The binding site on barstar from Streptacidiphilus poses a problem of mixed chemistry. Its largely helical surface sets aspartates, arginines and histidines beside small aliphatic patches, so a binder has to cover the nonpolar groups without leaving their charged neighbours stripped of water and short of partners.

Target sequence: MSEYSSPDGDTDEAAGVAAAPVRLYRELAAHTFVTLYWRPEVFDRTVERLRAHRFAVVEVNASGWATAEAMHEDLATALDFPDYYGRNLDALNDCLRDVVAGAYGIPADATGFALAFTHYDRFARACPREAQVVLDILADHGRHAAVIGQRVLCLVQSDDPDITFEPVGSMGVAWNPAEWLDARRRA

Starting design, a minibinder of 63 residues: SKLEQIRELIKSYIAMAKEAYKQYKKMQKKDPELAAYYKSKYKLYKEILEILFKKEKKEIENQ

The two are predicted to dock like this:
């Protein structure tokens, strides 16, 4: 209980509850819409926080993505892409636009959307061109969502602590700050 | 300000659209799939620009 008078005491509580998903989104999008995770426990904790705030989190294991086709099949299934999905990069971009717009793939009443990849370093090693473009697509849609008042994030877990990418959506791909504070990330 | 923020976004998206179109033209023969991707990127950025121009006009009218 605050000892000083707040002119908006009830409003502060209601604003706090109503604003909790917005504060989490701002925290996670502070650096970029695509964020790297090395340690699975940091990744899992972030996913749990997002779900607790009613974000629709779609987790996809990239360890089996030895080809772009495997990636396309998994994303199409995970996000309910239409049967006519062309299984190429421009089709992926178009289908993700539709997912962000609420046409399919995520519940209409979700407070936000997160696409969360595990073992993405396996995909990046096998298909470096496609791995770079997928993140560029997600960064663009994160930015587009912000313009239209939606919340879209991409979480990228990598078993390789040295993984790097070229800038995506005109922004760098950054590690979650918890990974910066762990001095043993490279040990 | 809100208007300045909108205008900075417009500048960013104009630059991104120009770059996407340039990459589309560059890649047409080299990598047709990547060219198609850059064209879809360009299309998306134009759609976002239309939204931003409407927001700018509305913000000017509110001042």
């Amino acid at each position: 209980m605050s000892e000083y008078s707040s002119p908006d005491g009830d409003t502060d509580e209601a604003a706090g509850v109503a604003a909790a998903p917005v504060r989490l989104y701002r925290e996670l999008a502070a650096h970029t819409f695509v964020t790297l995770y090395w340690r699975p426990e940091v990744f899992d904790r972030t996913v749990e926080r997002l779900r607790a705030h009613r974000f629709a989190v779609v987790e996809v294991n990239a360890s089996g993505w030895a080809t772009a086709e495997a990636m396309h099949e998994d994303l199409a299934t995970a996000l309910d892409f239409p049967d006519y999905y062309g299984r190429n990069l421009d089709a992926l971009n178009d289908c993700l636009r539709d997912v962000v717009a609420g046409a399919y793939g995520i519940p209409a009443d979700a407070t936000g959307f997160a696409l969360a990849f595990t073992h993405y370093d396996r995909f990046a090693r096998a298909c470096p061109r496609e791995a770079q473009v997928v993140l560029d697509i997600l960064a663009d849609h994160g930015r587009h969502a912000a313009v239209i008042g939606q919340r879209v994030l991409c979480l990228v877990q990598s078993d390789d602590p040295d993984i790097t990418f070229e800038p995506v959506g005109s922004m760098g791909v950054a590690w979650n700050p918890a990974e910066w504070l762990d001095a043993r990330r490279r040990a | 300000s809100k208007l300045e923020q909108i205008r900075e976004l417009i500048k960013s998206y104009i630059a991104m659209a120009k770059e996407a179109y340039k990459q589309y033209k560059k890649m047409q023969k080299k990598d047709p799939e990547l060219a198609a991707y850059y064209k879809s990127k360009y299309k998306l950025y134009k759609e976002i620009l239309e939204i931003l121009f409407k927001k700018e006009k509305k913000e000017i009218e509110n001042q």

All structures and effects on binding described here come from computational prediction, and none is measured.

In the starting model, the binder's second helix lies across the site from Glu33 to Leu52. Tyr13 and Met16 of its first helix rest against target Arg143, and its loop residue Asp31 pairs with target Arg129.

## Candidate 1: L44N

With L44N, predicted binding is much stronger than for the starting design. Leu44, midway along the binder's second helix, lies against target His144, whereas Asn44 forms a hydrogen bond with target Arg97. A small amide probably suits these polar surroundings better than a hydrocarbon does, even though binder Lys43 now sits near the like charge of that arginine. The substitution is carried forward.

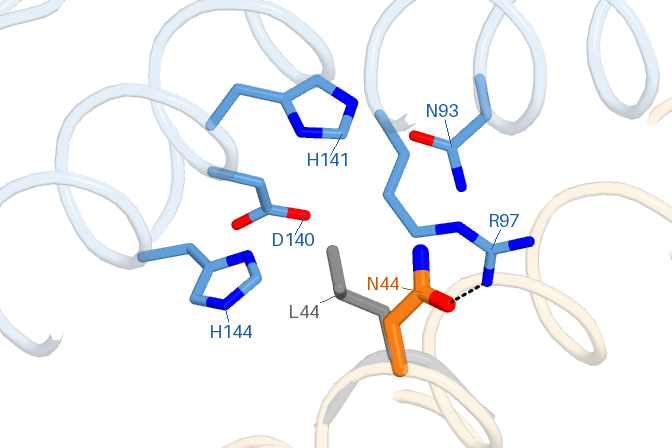
L44N, with the old side chain in gray, the new one in orange, and target Asn93, Arg97, Asp140, His141 and His144 in blue. Each close-up shows one of several predicted models, with close polar atoms joined by dashes; the discussion ignores those that don't recur across predictions.

## Candidate 2: K41L

K41L brings a large predicted loss against the best design so far. Lys41, on the second helix, forms salt bridges with target Asp136 and Asp140. With leucine there, the binder cannot be placed reliably on the target, so its new contacts are unknown. The likely cause is that these carboxylates need a positive partner, and Lys41 stays.

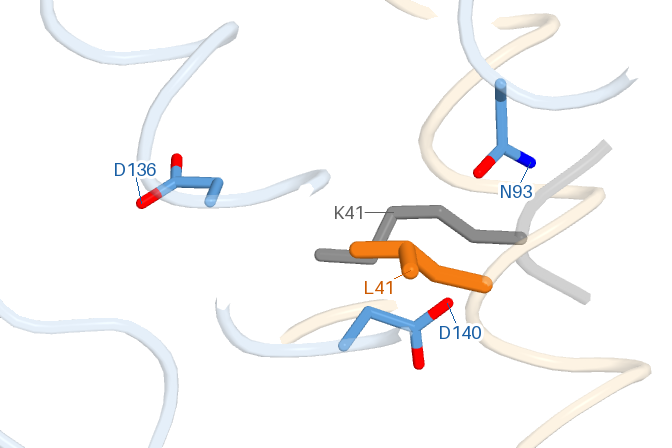
K41L with target Asn93, Asp136 and Asp140.

## Candidate 3: E33I

E33I is predicted to be very harmful. Near the start of the second helix, Glu33 rests on target Asn88 and Leu89, hydrogen-bonds to the Leu89 backbone and pairs with target Arg129. Isoleucine keeps no lasting hold on the target. Removing a negative charge from beside target Glu130 apparently does little to offset the missing contacts, and the substitution is dropped.

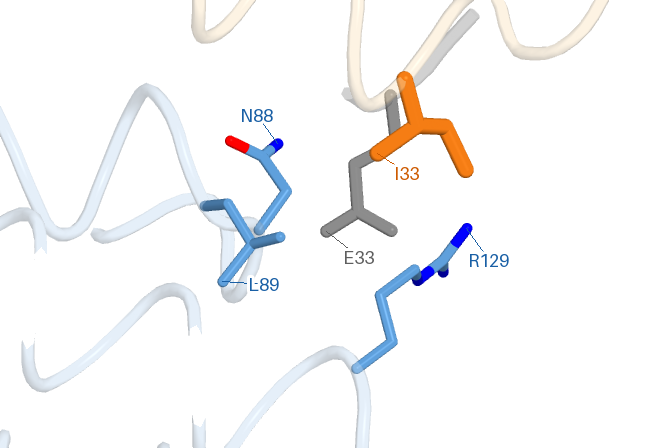
E33I with target Asn88, Leu89 and Arg129.

## Candidate 4: A36E

Predicted binding is weaker with A36E. Ala36, on the second helix, sits against target Asp90, and the glutamate does too, which plausibly brings both crowding and charge repulsion. Nearby, binder Tyr37 loses touch with target Leu89. Alanine is retained.

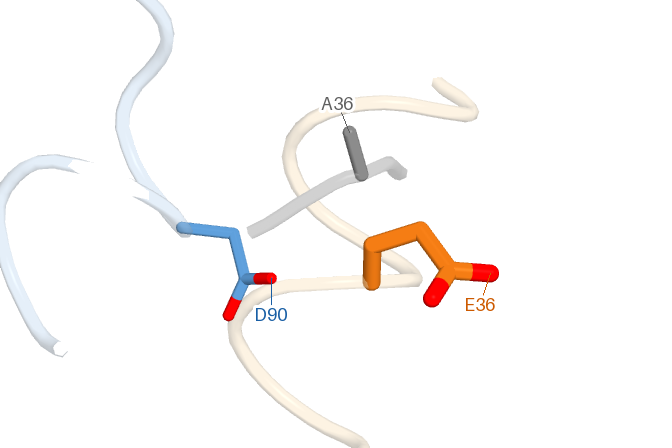
A36E with target Asp90.

## Candidate 5: Y37D

Y37D sharply reduces predicted binding. From the second helix, Tyr37 nestles among target Leu89, Asn93, Val133 and Ile137 and hydrogen-bonds to Asp136. The aspartate variant yields no dependable arrangement of the complex. A short, charged side chain presumably leaves the nonpolar patch uncovered while repelling the acids around it, so the tyrosine remains.

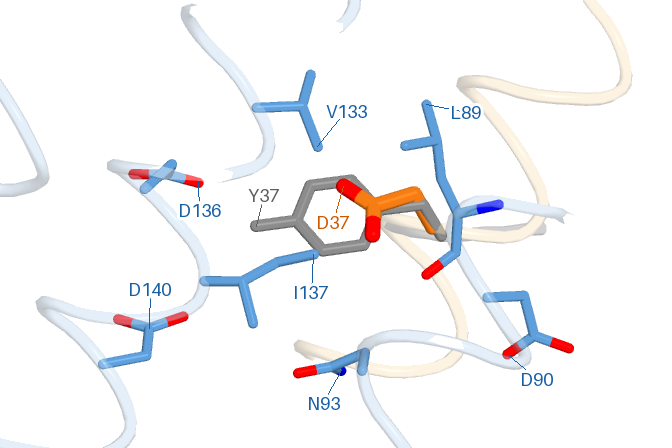
Y37D laid onto the earlier design's pose, with target residues including Leu89, Asn93, Val133, Asp136 and Ile137.

## Candidate 6: K18E

K18E leaves predicted binding essentially unchanged. Neither lysine nor glutamate at this first-helix position makes a persistent contact with the target, which probably explains why even a charge reversal is tolerated. The best design so far still carries L44N alone.

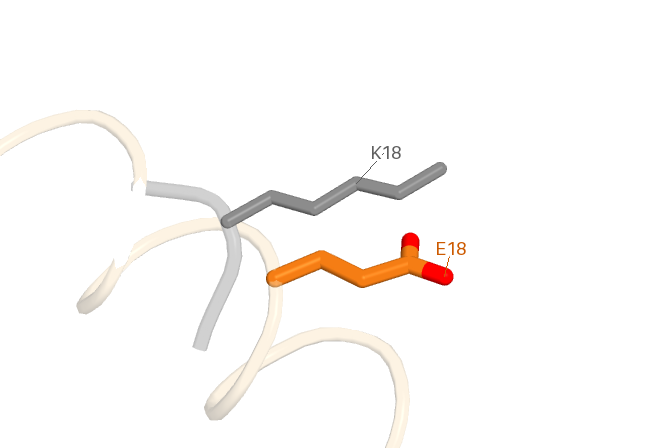
K18E, with no target residue close enough to be drawn.

## Candidate 7: I48H

For I48H, predicted binding is much weaker. Ile48, on the second helix, leans on target His144 and Val147. Histidine stays against His144 and adds a hydrogen bond to it, but gives up Val147. Further along, binder Ser40 loses its hydrogen bond to target Asn93, and binder Tyr37 parts from target Leu89. The new polar bond seems a poor trade for an aliphatic fit that helps seat the helix, and isoleucine is kept.

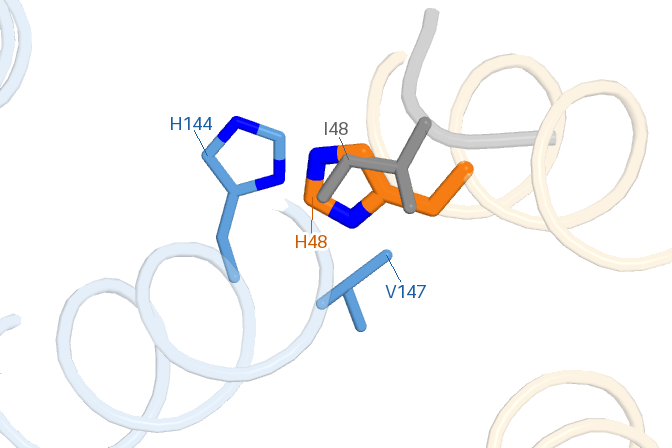
I48H with target His144 and Val147.

## Candidate 8: Y37F

Y37F gives a large predicted loss. The phenylalanine ring still meets target Asn93, Val133 and Ile137, but the hydrogen bond to Asp136 and the contact with Leu89 are gone. Since the side chains differ only by a hydroxyl, that group appears to matter greatly. Taken with Y37D, this suggests that the position needs both a ring and a hydrogen-bond donor, and Tyr37 stays.

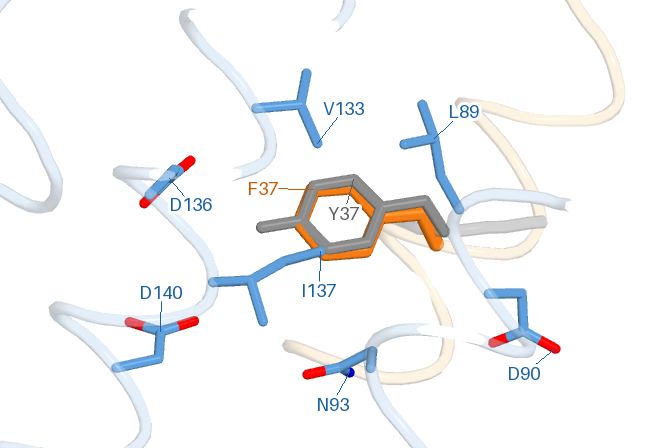
Y37F with target residues including Leu89, Asn93, Val133, Asp136 and Ile137.

## Candidate 9: E33Y

Predicted binding is greatly reduced by E33Y. Tyrosine preserves the glutamate's contacts with target Asn88 and Leu89, including the backbone hydrogen bond, but cannot form the salt bridge to target Arg129. Isoleucine and tyrosine both lack the negative charge and both fare badly, which points to that ion pair as the important feature. Glu33 is retained.

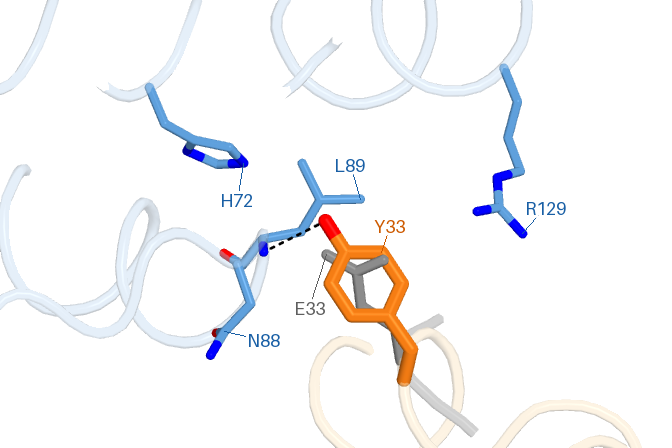
E33Y with target His72, Asn88, Leu89 and Arg129.

## Candidate 10: L34Y

L34Y is predicted to be harmful. Leu34, on the second helix, only grazes target Leu89, Arg129 and Val133, while tyrosine settles against them and hydrogen-bonds to Arg129. Binder Ser40 also gains contact with target Asp90. However, binder Glu33 loses its salt bridge to Arg129, so the tyrosine may be displacing a more valuable partner for the arginine. The substitution is set aside.

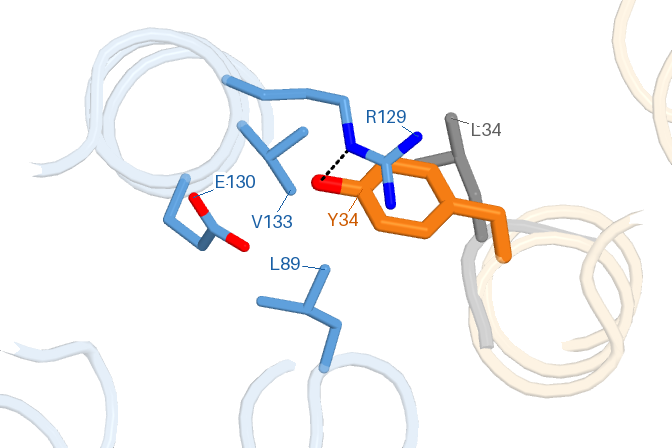
L34Y with target Leu89, Arg129, Glu130 and Val133.

## Candidate 11: A20D

A20D yields a predicted gain. Neither alanine nor aspartate at this first-helix position holds a steady contact with the target, so direct contacts do not explain the result. Elsewhere, binder Tyr13 gains a hydrogen bond to target His144, binder Lys41 settles against target Asp140, and binder Lys43 is no longer close to target Arg97. A small change in how the helices sit may be responsible. A20D joins L44N in the best design so far.

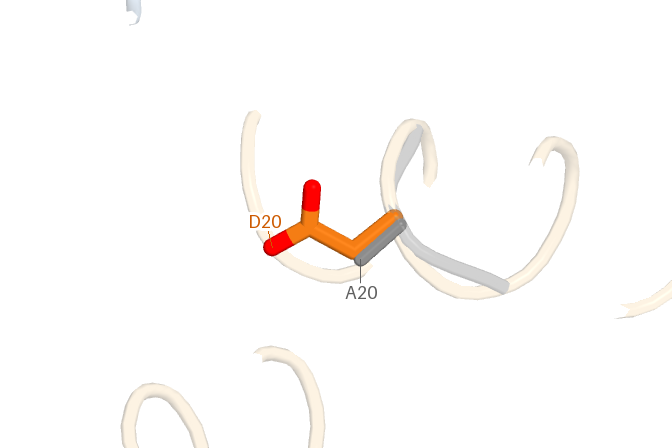
A20D, with no target residue near enough to be drawn.

## Candidate 12: A36N

With A36N, predicted binding is much weaker than for the design carrying L44N and A20D. Asparagine touches target Asp90 as alanine does, but binder Tyr13 loses its contact with target Arg143 and its hydrogen bond to His144. Binder Lys41 also comes near the positive charge of Arg143. Because asparagine is neutral, added bulk is a likelier common cause than charge for this result and that of A36E. Ala36 stays.

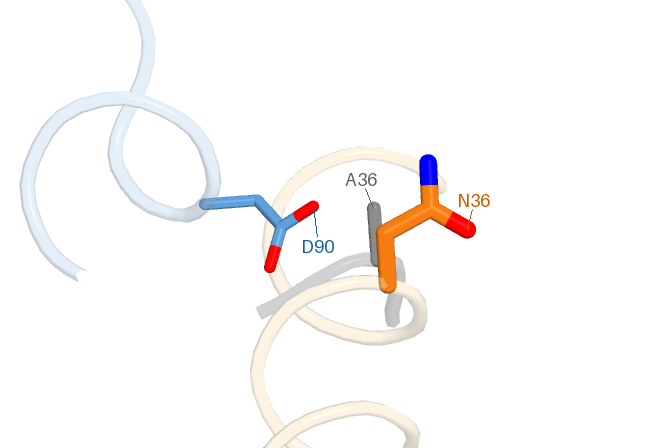
A36N with target Asp90.

## Candidate 13: K55Y

K55Y leads to a large predicted loss. Lys55, toward the far end of the second helix, lies against target Val147, and tyrosine keeps that contact while adding a hydrogen bond to the valine's backbone. The cost may lie elsewhere: binder Tyr13 again loses its Arg143 contact and His144 hydrogen bond on the target, and binder Lys41 approaches that arginine. The lysine is kept.

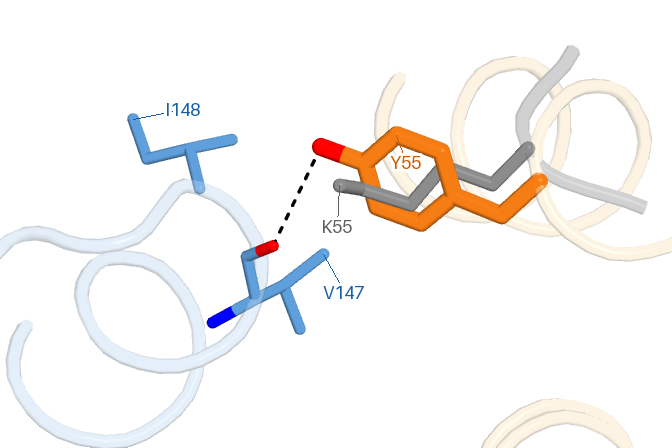
K55Y with target Val147 and Ile148.

## Candidate 14: A36F

A36F is predicted to be strongly harmful. Like alanine, the ring contacts only target Asp90, but the first helix engages differently. Binder Ser12 hydrogen-bonds to target Ser170, and binder Met16 reaches target Gly169. Binder Tyr13 trades its packing against target Arg143 and its bond to His144 for a hydrogen bond to the Arg143 backbone. The bulky ring may push the binder into a less favorable position, and it is not adopted.

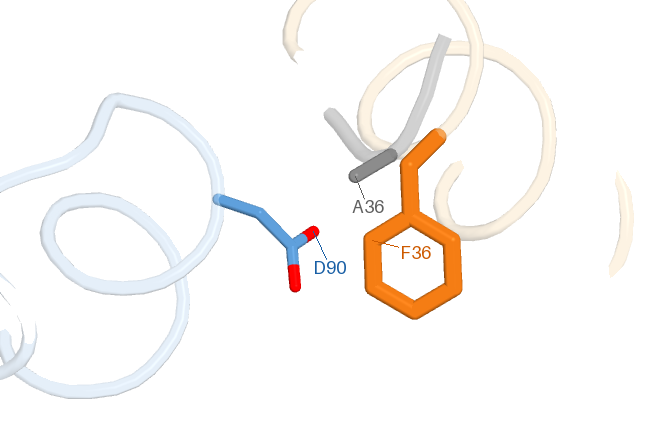
A36F with target Asp90.

## Candidate 15: A36L

Predicted binding is far weaker with A36L. Leucine also meets target Asp90, while binder Tyr37 loses target Leu89 and binder Ser40 loses its hydrogen bond to target Asn93. Acidic, amide, aromatic and aliphatic replacements all fall short of alanine, which suggests that the helix passes too close to the target here for a larger side chain. Ala36 remains.

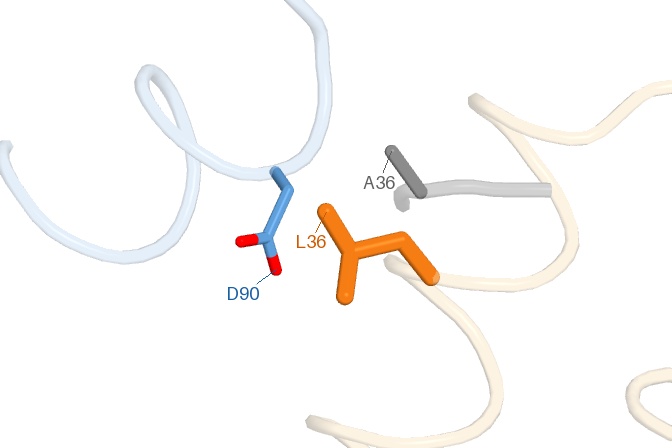
A36L with target Asp90.

## Candidate 16: M16F

M16F improves predicted binding. Met16, on the first helix, rests on target Arg143, and phenylalanine keeps that contact while extending to target Ser170. A flat, rigid ring can lie well against an arginine and may cover this edge of the site better than flexible methionine. The predicted gain comes even though binder Asp20 is now near the like charge of target Asp140. The substitution is kept.

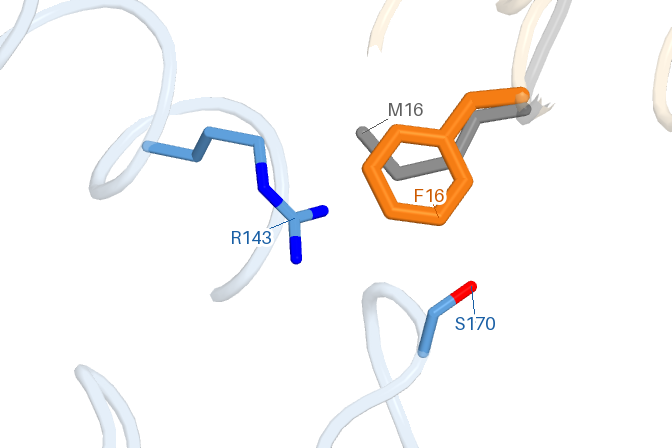
M16F with target Arg143 and Ser170.

## The final design

The best design overall is candidate 16, which combines M16F, A20D and L44N. Its predicted binding is much stronger than that of the starting design, and its interface is modelled with confidence.

Final sequence: SKLEQIRELIKSYIAFAKEDYKQYKKMQKKDPELAAYYKSKYKNYKEILEILFKKEKKEIENQ

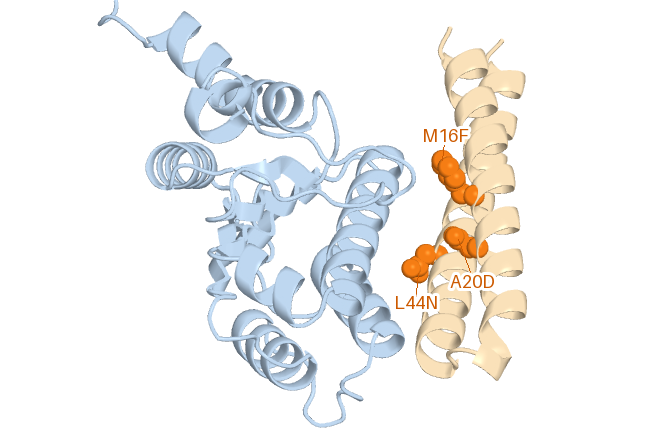
The whole final complex, with the target in pale blue, the binder in pale orange, and the side chains from M16F, A20D and L44N as orange spheres.

## What this target wants from a binder

The predictions favor a second helix that answers the target's charges and covers its nonpolar patches. On the binder, this means an acid at position 33 for target Arg129, a base at 41 for target Asp136 and Asp140, and an aliphatic side chain at 48 for target His144 and Val147. Position 37 does best with tyrosine, whose ring covers target Leu89, Val133 and Ile137 while its hydroxyl reaches Asp136. Position 36 favors a residue as small as alanine. Position 44 prefers a small amide to leucine, with Asn44 bonding to target Arg97 when first introduced and to target Asn93 in the final model.

On the first helix, the predictions favor an aromatic ring at position 16 against target Arg143 and Ser170, and aspartate at 20 for reasons that seem indirect. Binder Tyr13, Asp31, Ser40, Tyr45, Glu47, Ile51 and Leu52 also line the final interface, though no substitution tests them.

The changes to avoid, by these predictions, are adding bulk opposite target Asp90, removing the binder's charges at 33 or 41, taking the ring or hydroxyl from Tyr37, and putting histidine at 48. Tyrosine at binder position 34 or 55 is also disfavored: each adds a hydrogen bond locally, yet established contacts elsewhere are lost and predicted binding falls.